Scientist: The target is a bacterial type II toxin-antitoxin system toxin of the PemK/MazF family.

Target sequence: MHSGEIVLVDLVQSDGKTKRRPALLLRQMPPFNDWLLCGVSTQLHQEVAGFDIPLSSGQAYFKETGLLKDSIIRLGFLAVLPSRQIIGKIGTVPSEVISLALERLSLHLKP

Starting minibinder: DDEDELEDLISLLPRVLFLNVTNTGKVVKEIKKRASKSKKLRKELRKRVKEYIEIFKEFGIATKKHKKALKELVKFFN

This is the structural model for those sequences.
Amino acid sequence: MHSGEIVLVDLVQSDGKTKRRPALLLRQMPPFNDWLLCGVSTQLHQEVAGFDIPLSSGQAYFKETGLLKDSIIRLGFLAVLPSRQIIGKIGTVPSEVISLALERLSLHLKP
Amino acid sequence: DDEDELEDLISLLPRVLFLNVTNTGKVVKEIKKRASKSKKLRKELRKRVKEYIEIFKEFGIATKKHKKALKELVKFFN
């Protein structure tokens, strides 16, 4: 498992219910190397412009994502989960997308 | 007892459904063999496979690598 993999996981939504969905692996967290990850959604109207990252079928890397529908990487939809809770790998994004995600998250978290 | 067997069989499904797994054909045969022992197990596994298919459709998850294995399981459980 590496940063930039799109995986299937169970995530707790804002309504408190758990839903199985795709997520992007961002970075392992100390001390146990659990995965910081964010949800991927096909609800394009939920995109926060300038924060969330679109995954568009027109992008050269799109077929490597393992997704067939335009989607968004929802950077505000975060969880930290152990590797054993990751169900399976769907695809990948390039390192530039991971760098952008981490940059945007870092800027958002810094008051 | 069927609950323990069901949980074991459910744990094998990711091995046939996702990109990061090997020996897909062997695992499909194992699932079919063990599920054939009980109509209850077959019925519950059919339900779980259908749930994965619905998730794959909802989110547009490509199954190209494992398409043959997925079709074989769907056909077996019908």

Colleague: All the structures and binding outcomes we discuss are computed predictions, not measurements.

Scientist: The first step is Val21→Leu, in a binder loop. The valine makes no consistent contact with the target. What happens?

Colleague: The predicted effect is strongly negative, with no reliable binding pose. Contacts don't explain this, though valine may help shape the loop. The starting design remains our reference, the best design so far.

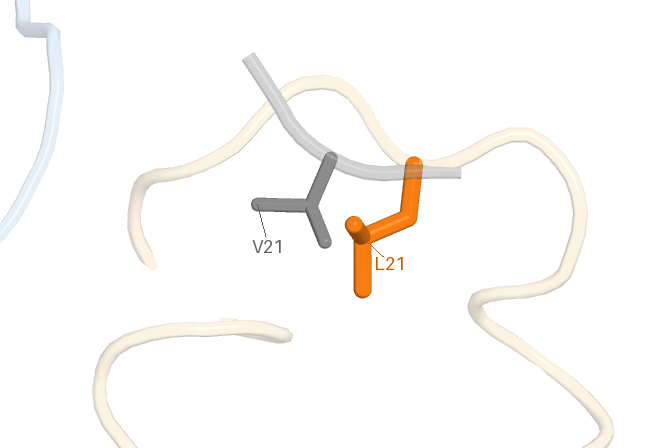
Val21→Leu overlaid on the reference pose, with the old side chain gray, the new one orange, and no target residues (blue in these close-ups) near enough to draw. The close-ups each come from a single predicted structure, whose polar contacts are dashed; the text follows the consensus of the predictions, so the two can differ.

Scientist: What about Ile61→Gln? This loop isoleucine rests against the target's Ile90.

Colleague: That has a large negative predicted effect, and the binder finds no dependable position. A polar amide is probably a poor partner for the hydrocarbon side chain of Ile90.

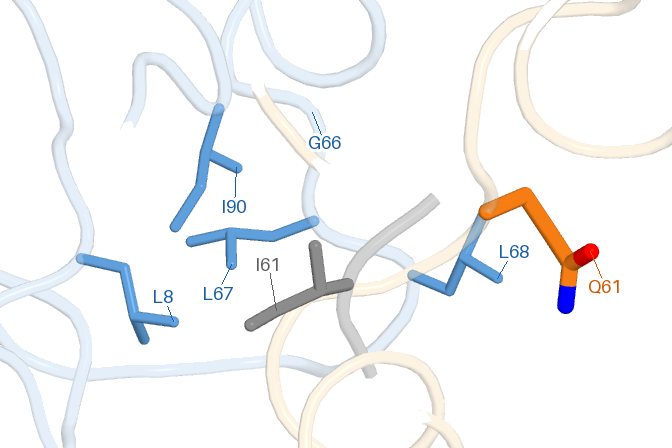
Ile61→Gln overlaid on the reference pose, with target Leu8, Leu68 and Ile90.

Scientist: And Ile61→Leu, at the same contact with the target's Ile90?

Colleague: Here too the predicted effect is very negative, and the pose is uncertain. Leucine is about as large and hydrophobic as isoleucine but branches farther from the backbone. Together with glutamine, it suggests that this site depends on isoleucine's particular shape.

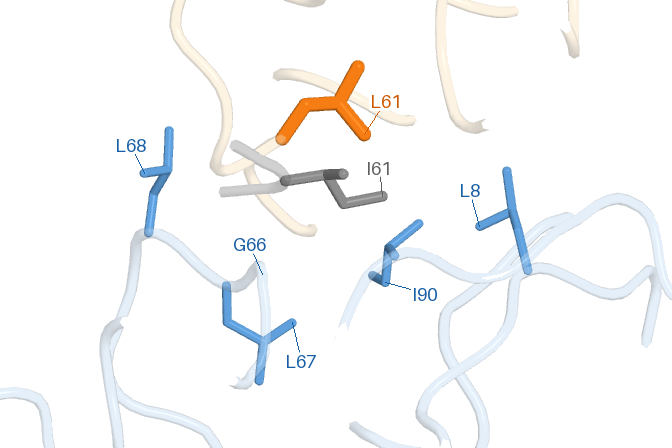
Ile61→Leu, with target Leu8, Leu68 and Ile90.

Scientist: Next is Ile55→Arg, in the binder's third helix, where isoleucine packs against the target's Arg20.

Colleague: The predicted effect is heavily negative, with no convincing arrangement of the two proteins. A long, positively charged side chain would probably both crowd and repel Arg20.

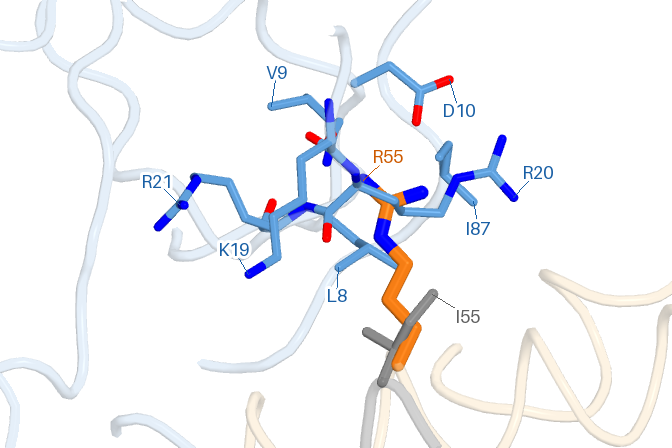
Ile55→Arg overlaid on the reference pose, with target Leu8, Lys19, Arg20 and Ile87.

Scientist: The binder's Phe18, in a loop, lies against the target's Leu8, Ile87 and Gly88. How does Phe18→Gln fare?

Colleague: Its predicted effect is sharply negative, and the binder can't be placed reliably. Those target residues form a nonpolar patch of strand, which a broad ring likely covers much better than a flexible, polar side chain.

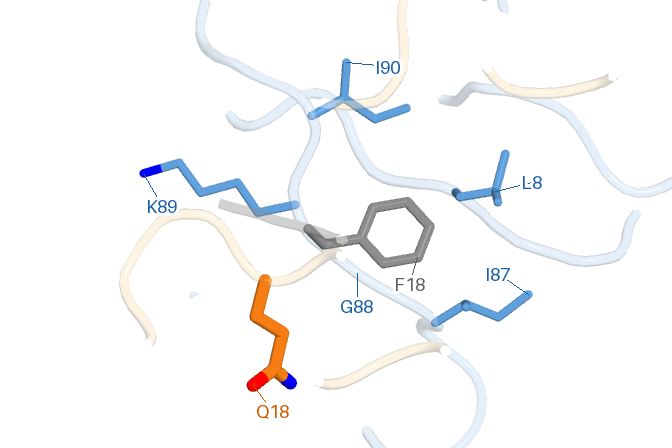
Phe18→Gln overlaid on the reference pose, with target Leu8, Ile87 and Gly88.

Scientist: Then Gly60→Glu. This loop glycine shares a backbone hydrogen bond with the target's Leu68.

Colleague: A large negative effect is predicted, and no clear pose emerges. Glycine can adopt backbone angles that strain other residues. Just after the third helix, that freedom may be what lines up the bond to Leu68.

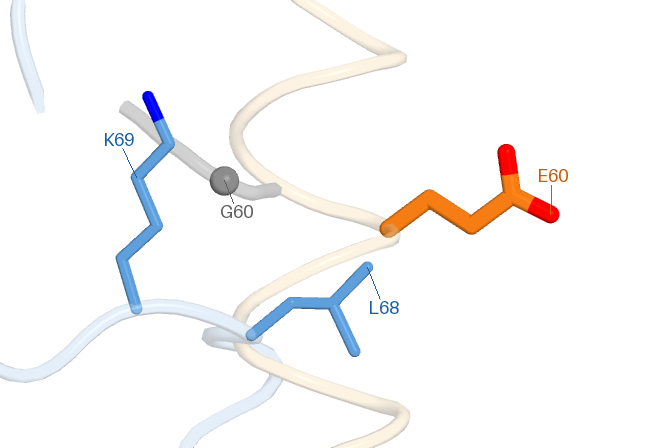
Gly60→Glu overlaid on the reference pose, with target Leu68 and Lys69.

Scientist: What does Leu19→Thr do? The binder's loop leucine touches the target's Ile90, and its backbone hydrogen-bonds to that of the target's Lys89.

Colleague: The predicted effect is markedly negative, leaving the binding mode unresolved. Threonine has the same backbone groups, so the side chain is the likely cause. It offers less nonpolar surface, and its branching next to the backbone could alter the loop.

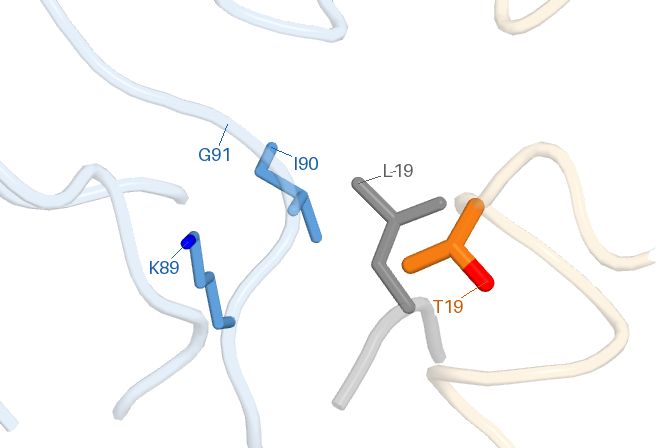
Leu19→Thr, with target Lys89, Ile90 and Gly91.

Scientist: Now Phe18→Asn, replacing the ring that covers the target's Leu8, Ile87 and Gly88.

Colleague: This gives a strongly negative predicted effect and no trustworthy pose. Asparagine is polar like glutamine and shorter still. Both results suggest that the patch needs a large hydrophobic group.

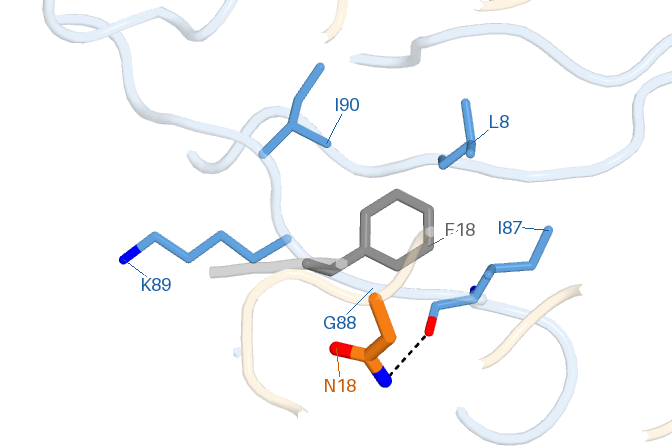
Phe18→Asn, with target Leu8, Ile87 and Gly88.

Scientist: In the third helix, the binder's Tyr52 packs against the target's Leu8 and Ile87 and hydrogen-bonds to its Arg20. What about Tyr52→Phe?

Colleague: The predicted effect is negative by a wide margin, and the binder's position becomes uncertain. Only the hydroxyl is removed, so its hydrogen bond to Arg20 probably helps hold the ring in place.

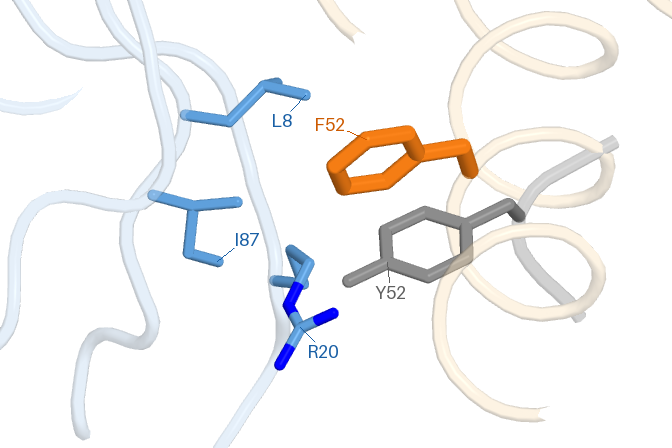
Tyr52→Phe, with target Leu8, Arg20 and Ile87.

Scientist: Take Ala62→Gln. This loop alanine touches the target's Gly66 and Leu68, with a hydrogen bond between its backbone and that of Gly66.

Colleague: The predicted effect is very negative, without a well-defined complex. The backbones approach closely here, which may leave little room for a side chain as long as glutamine's.

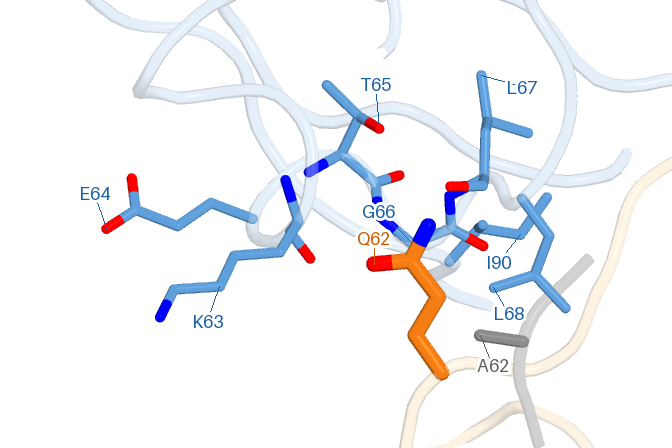
Ala62→Gln overlaid on the reference pose, with target Gly66, Leu67 and Leu68.

Scientist: And Glu58→Asp, in the third helix? The glutamate forms a salt bridge with the target's Lys19, and its backbone hydrogen-bonds to the target's Lys69.

Colleague: It has a large negative predicted effect, and no pose is dependable. The charge is unchanged, but aspartate is one carbon shorter and less favorable in helices. It may fall short of Lys19 or unsettle the helix end.

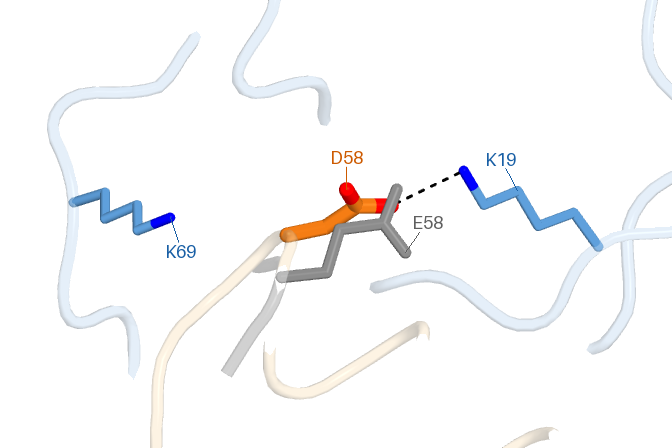
Glu58→Asp, with target Lys19 and Lys69.

Scientist: Next comes Ala62→Asp, at the alanine that touches the target's Gly66 and Leu68 and bonds to the Gly66 backbone.

Colleague: The predicted effect is positive, so this design becomes the reference. Asp62 keeps the same contacts, while the binder's Ile55 gains packing against the target's Leu8. Aspartate may be short enough to fit where glutamine doesn't, but its own contacts don't explain the gain.

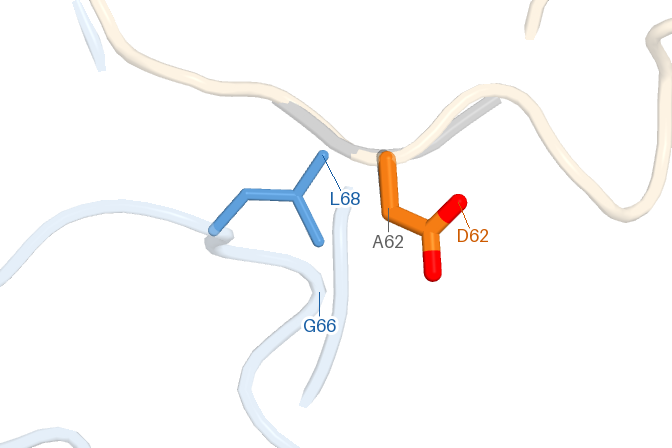
Ala62→Asp, with target Gly66 and Leu68.

Scientist: With Asp62 carried forward, what does Ile55→Val do? The isoleucine now touches the target's Leu8 and Arg20.

Colleague: The predicted effect is about neutral, and the reference keeps isoleucine. Valine holds the same contacts, and the binder's Tyr52 gains packing against Arg20. Unlike arginine, a slightly smaller branched hydrophobe seems to serve here.

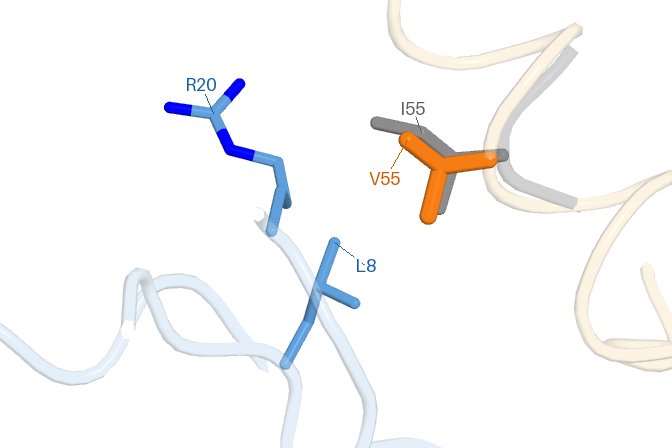
Ile55→Val, with target Leu8 and Arg20.

Scientist: How about Asp62→Trp? The aspartate sits against the target's Gly66 and Leu68, with the backbone bond to Gly66.

Colleague: A heavily negative effect is predicted, and the binder no longer has a clear pose. Alanine and aspartate are accepted while glutamine and tryptophan are not, which points to a size limit beside this target loop.

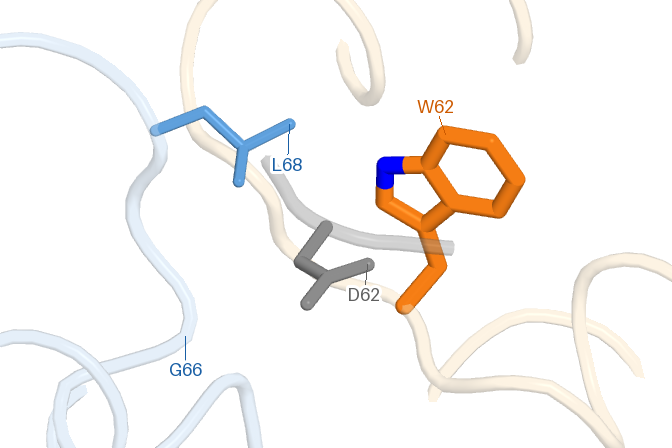
Asp62→Trp overlaid on the reference pose, with target Gly66 and Leu68.

Scientist: Then Arg48→Glu, in the third helix. The arginine has no consistent target contact in the reference, though in the starting design it lies near the target's Arg20.

Colleague: This has a positive predicted effect and becomes the reference, with Asp62 retained. Glu48 forms a salt bridge with Arg20, and the binder's Tyr52 gains packing against that arginine. The binder's Leu19 now touches the target's Gly88, giving up its contacts with Lys89 and Ile90, including the backbone bond. Replacing a like charge with an opposite one near Arg20 probably outweighs that loss.

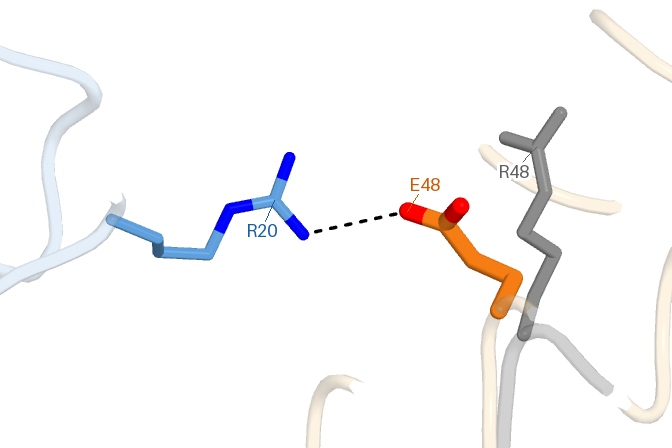
Arg48→Glu, with target Arg20.

Scientist: The binder's Pro14, in the first helix, rests on the target's Ile87. What happens with Pro14→Ala?

Colleague: The predicted effect is strongly negative. Alanine only grazes Ile87, although the binder's Tyr52 gains contact with it. The binder's Phe18 loses its packing against the target's Lys89 and Ile90, and the binder's Leu19 leaves the target's Gly88. Proline's rigid ring may both fill space and position the loop that follows.

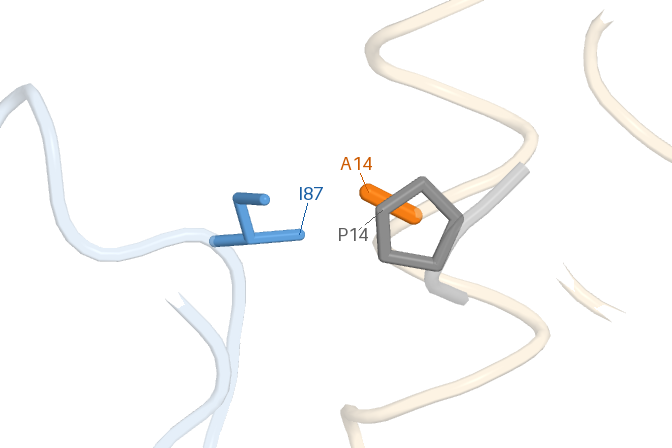
Pro14→Ala, with target Ile87.

Scientist: And Phe59→Glu? This phenylalanine in the third helix lies against the target's Lys19, Arg21 and Pro22.

Colleague: Here the predicted effect is large and negative. Glu59 makes a salt bridge with Lys19 and still touches Pro22, but the packing against Lys19 and Arg21 is gone. The binder's Leu19 returns from Gly88 to Lys89 and Ile90 on the target, regaining its backbone bond, and the binder's Tyr52 stops packing against the target's Arg20. Lysine and arginine have long hydrocarbon stems, and covering them with a ring appears to be worth more here than pairing charges.

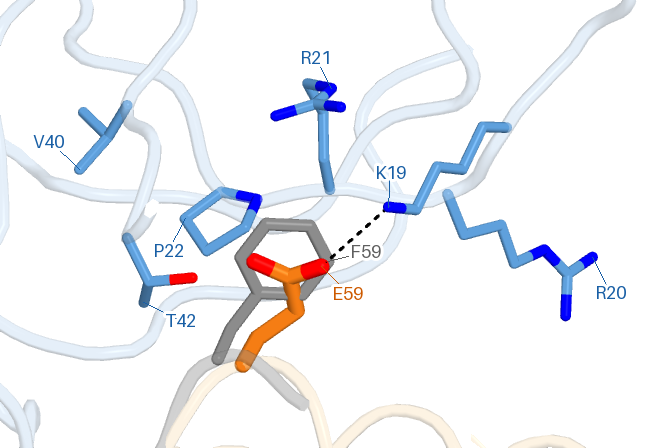
Phe59→Glu, with target Lys19, Arg21 and Pro22.

Scientist: What about Glu58→Arg, at the glutamate with the salt bridge to the target's Lys19 and the backbone bond to its Lys69?

Colleague: The predicted effect is negative, so Glu58 stays. Arginine preserves the backbone bond but puts a positive charge beside Lys19, and the binder's Phe59 loses its packing against that lysine. Repulsion is a likely cause. Still, arginine keeps a pose where aspartate, in an earlier reference, does not, so length or helix preference may matter as well as charge.

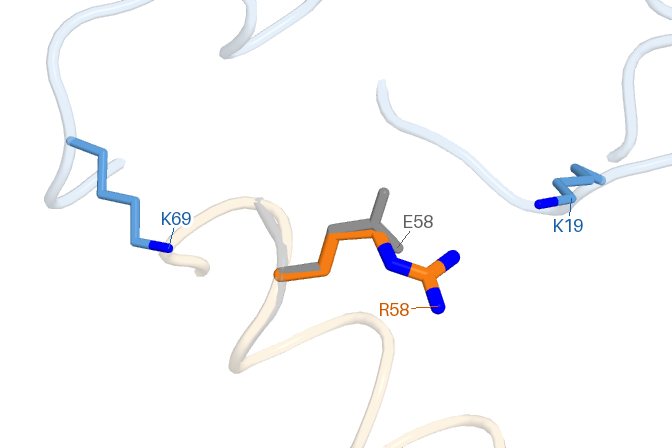
Glu58→Arg, with target Lys19 and Lys69.

Scientist: Which design is best overall?

Colleague: The one carrying Ala62→Asp and Arg48→Glu. Its predicted binding is far better than the starting design's, and its interface is modelled with confidence.

Final sequence: DDEDELEDLISLLPRVLFLNVTNTGKVVKEIKKRASKSKKLRKELRKEVKEYIEIFKEFGIDTKKHKKALKELVKFFN

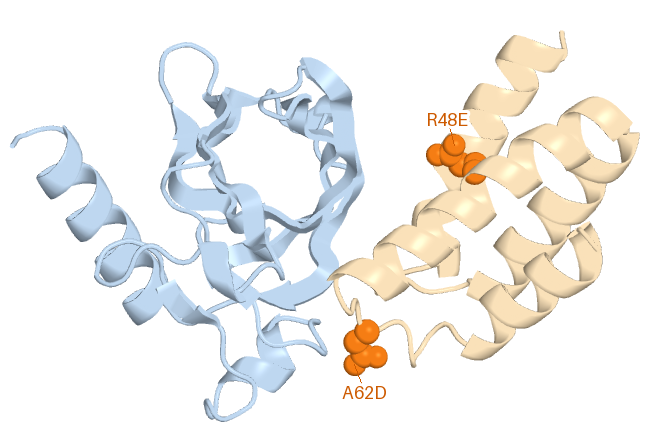
The final complex, with the target pale blue, the binder pale orange and the changed side chains, Glu48 and Asp62, as orange spheres.

Scientist: So what does this target want from a binder?

Colleague: The predictions favor closely fitted nonpolar cover for the target's strands around Leu8 and Ile87 to Ile90. The binder supplies it with the rings of Pro14 and Phe18, along with Leu19 and Ile61. Polar replacements at 18, 19 and 61 are disfavored, as are alanine at 14 and even leucine at 61.

Along the target's Lys19 to Pro22, they favor a mix of charge pairing and packing. Binder Glu48 and Glu58 pair with Arg20 and Lys19 respectively, while Tyr52 offers Arg20 both a ring and a hydroxyl. Binder position 55 takes isoleucine or valine, and 59 does better with phenylalanine than with an acid. Avoid arginine at 48, 55 and 58, and aspartate at 58.

Against the target's loop from Gly66 to Lys69, the predictions favor backbone hydrogen bonds, with glycine at binder position 60 and a short side chain at 62, where aspartate does best among those tried. They also favor keeping the binder's Val21, even though it has no lasting contact with the target.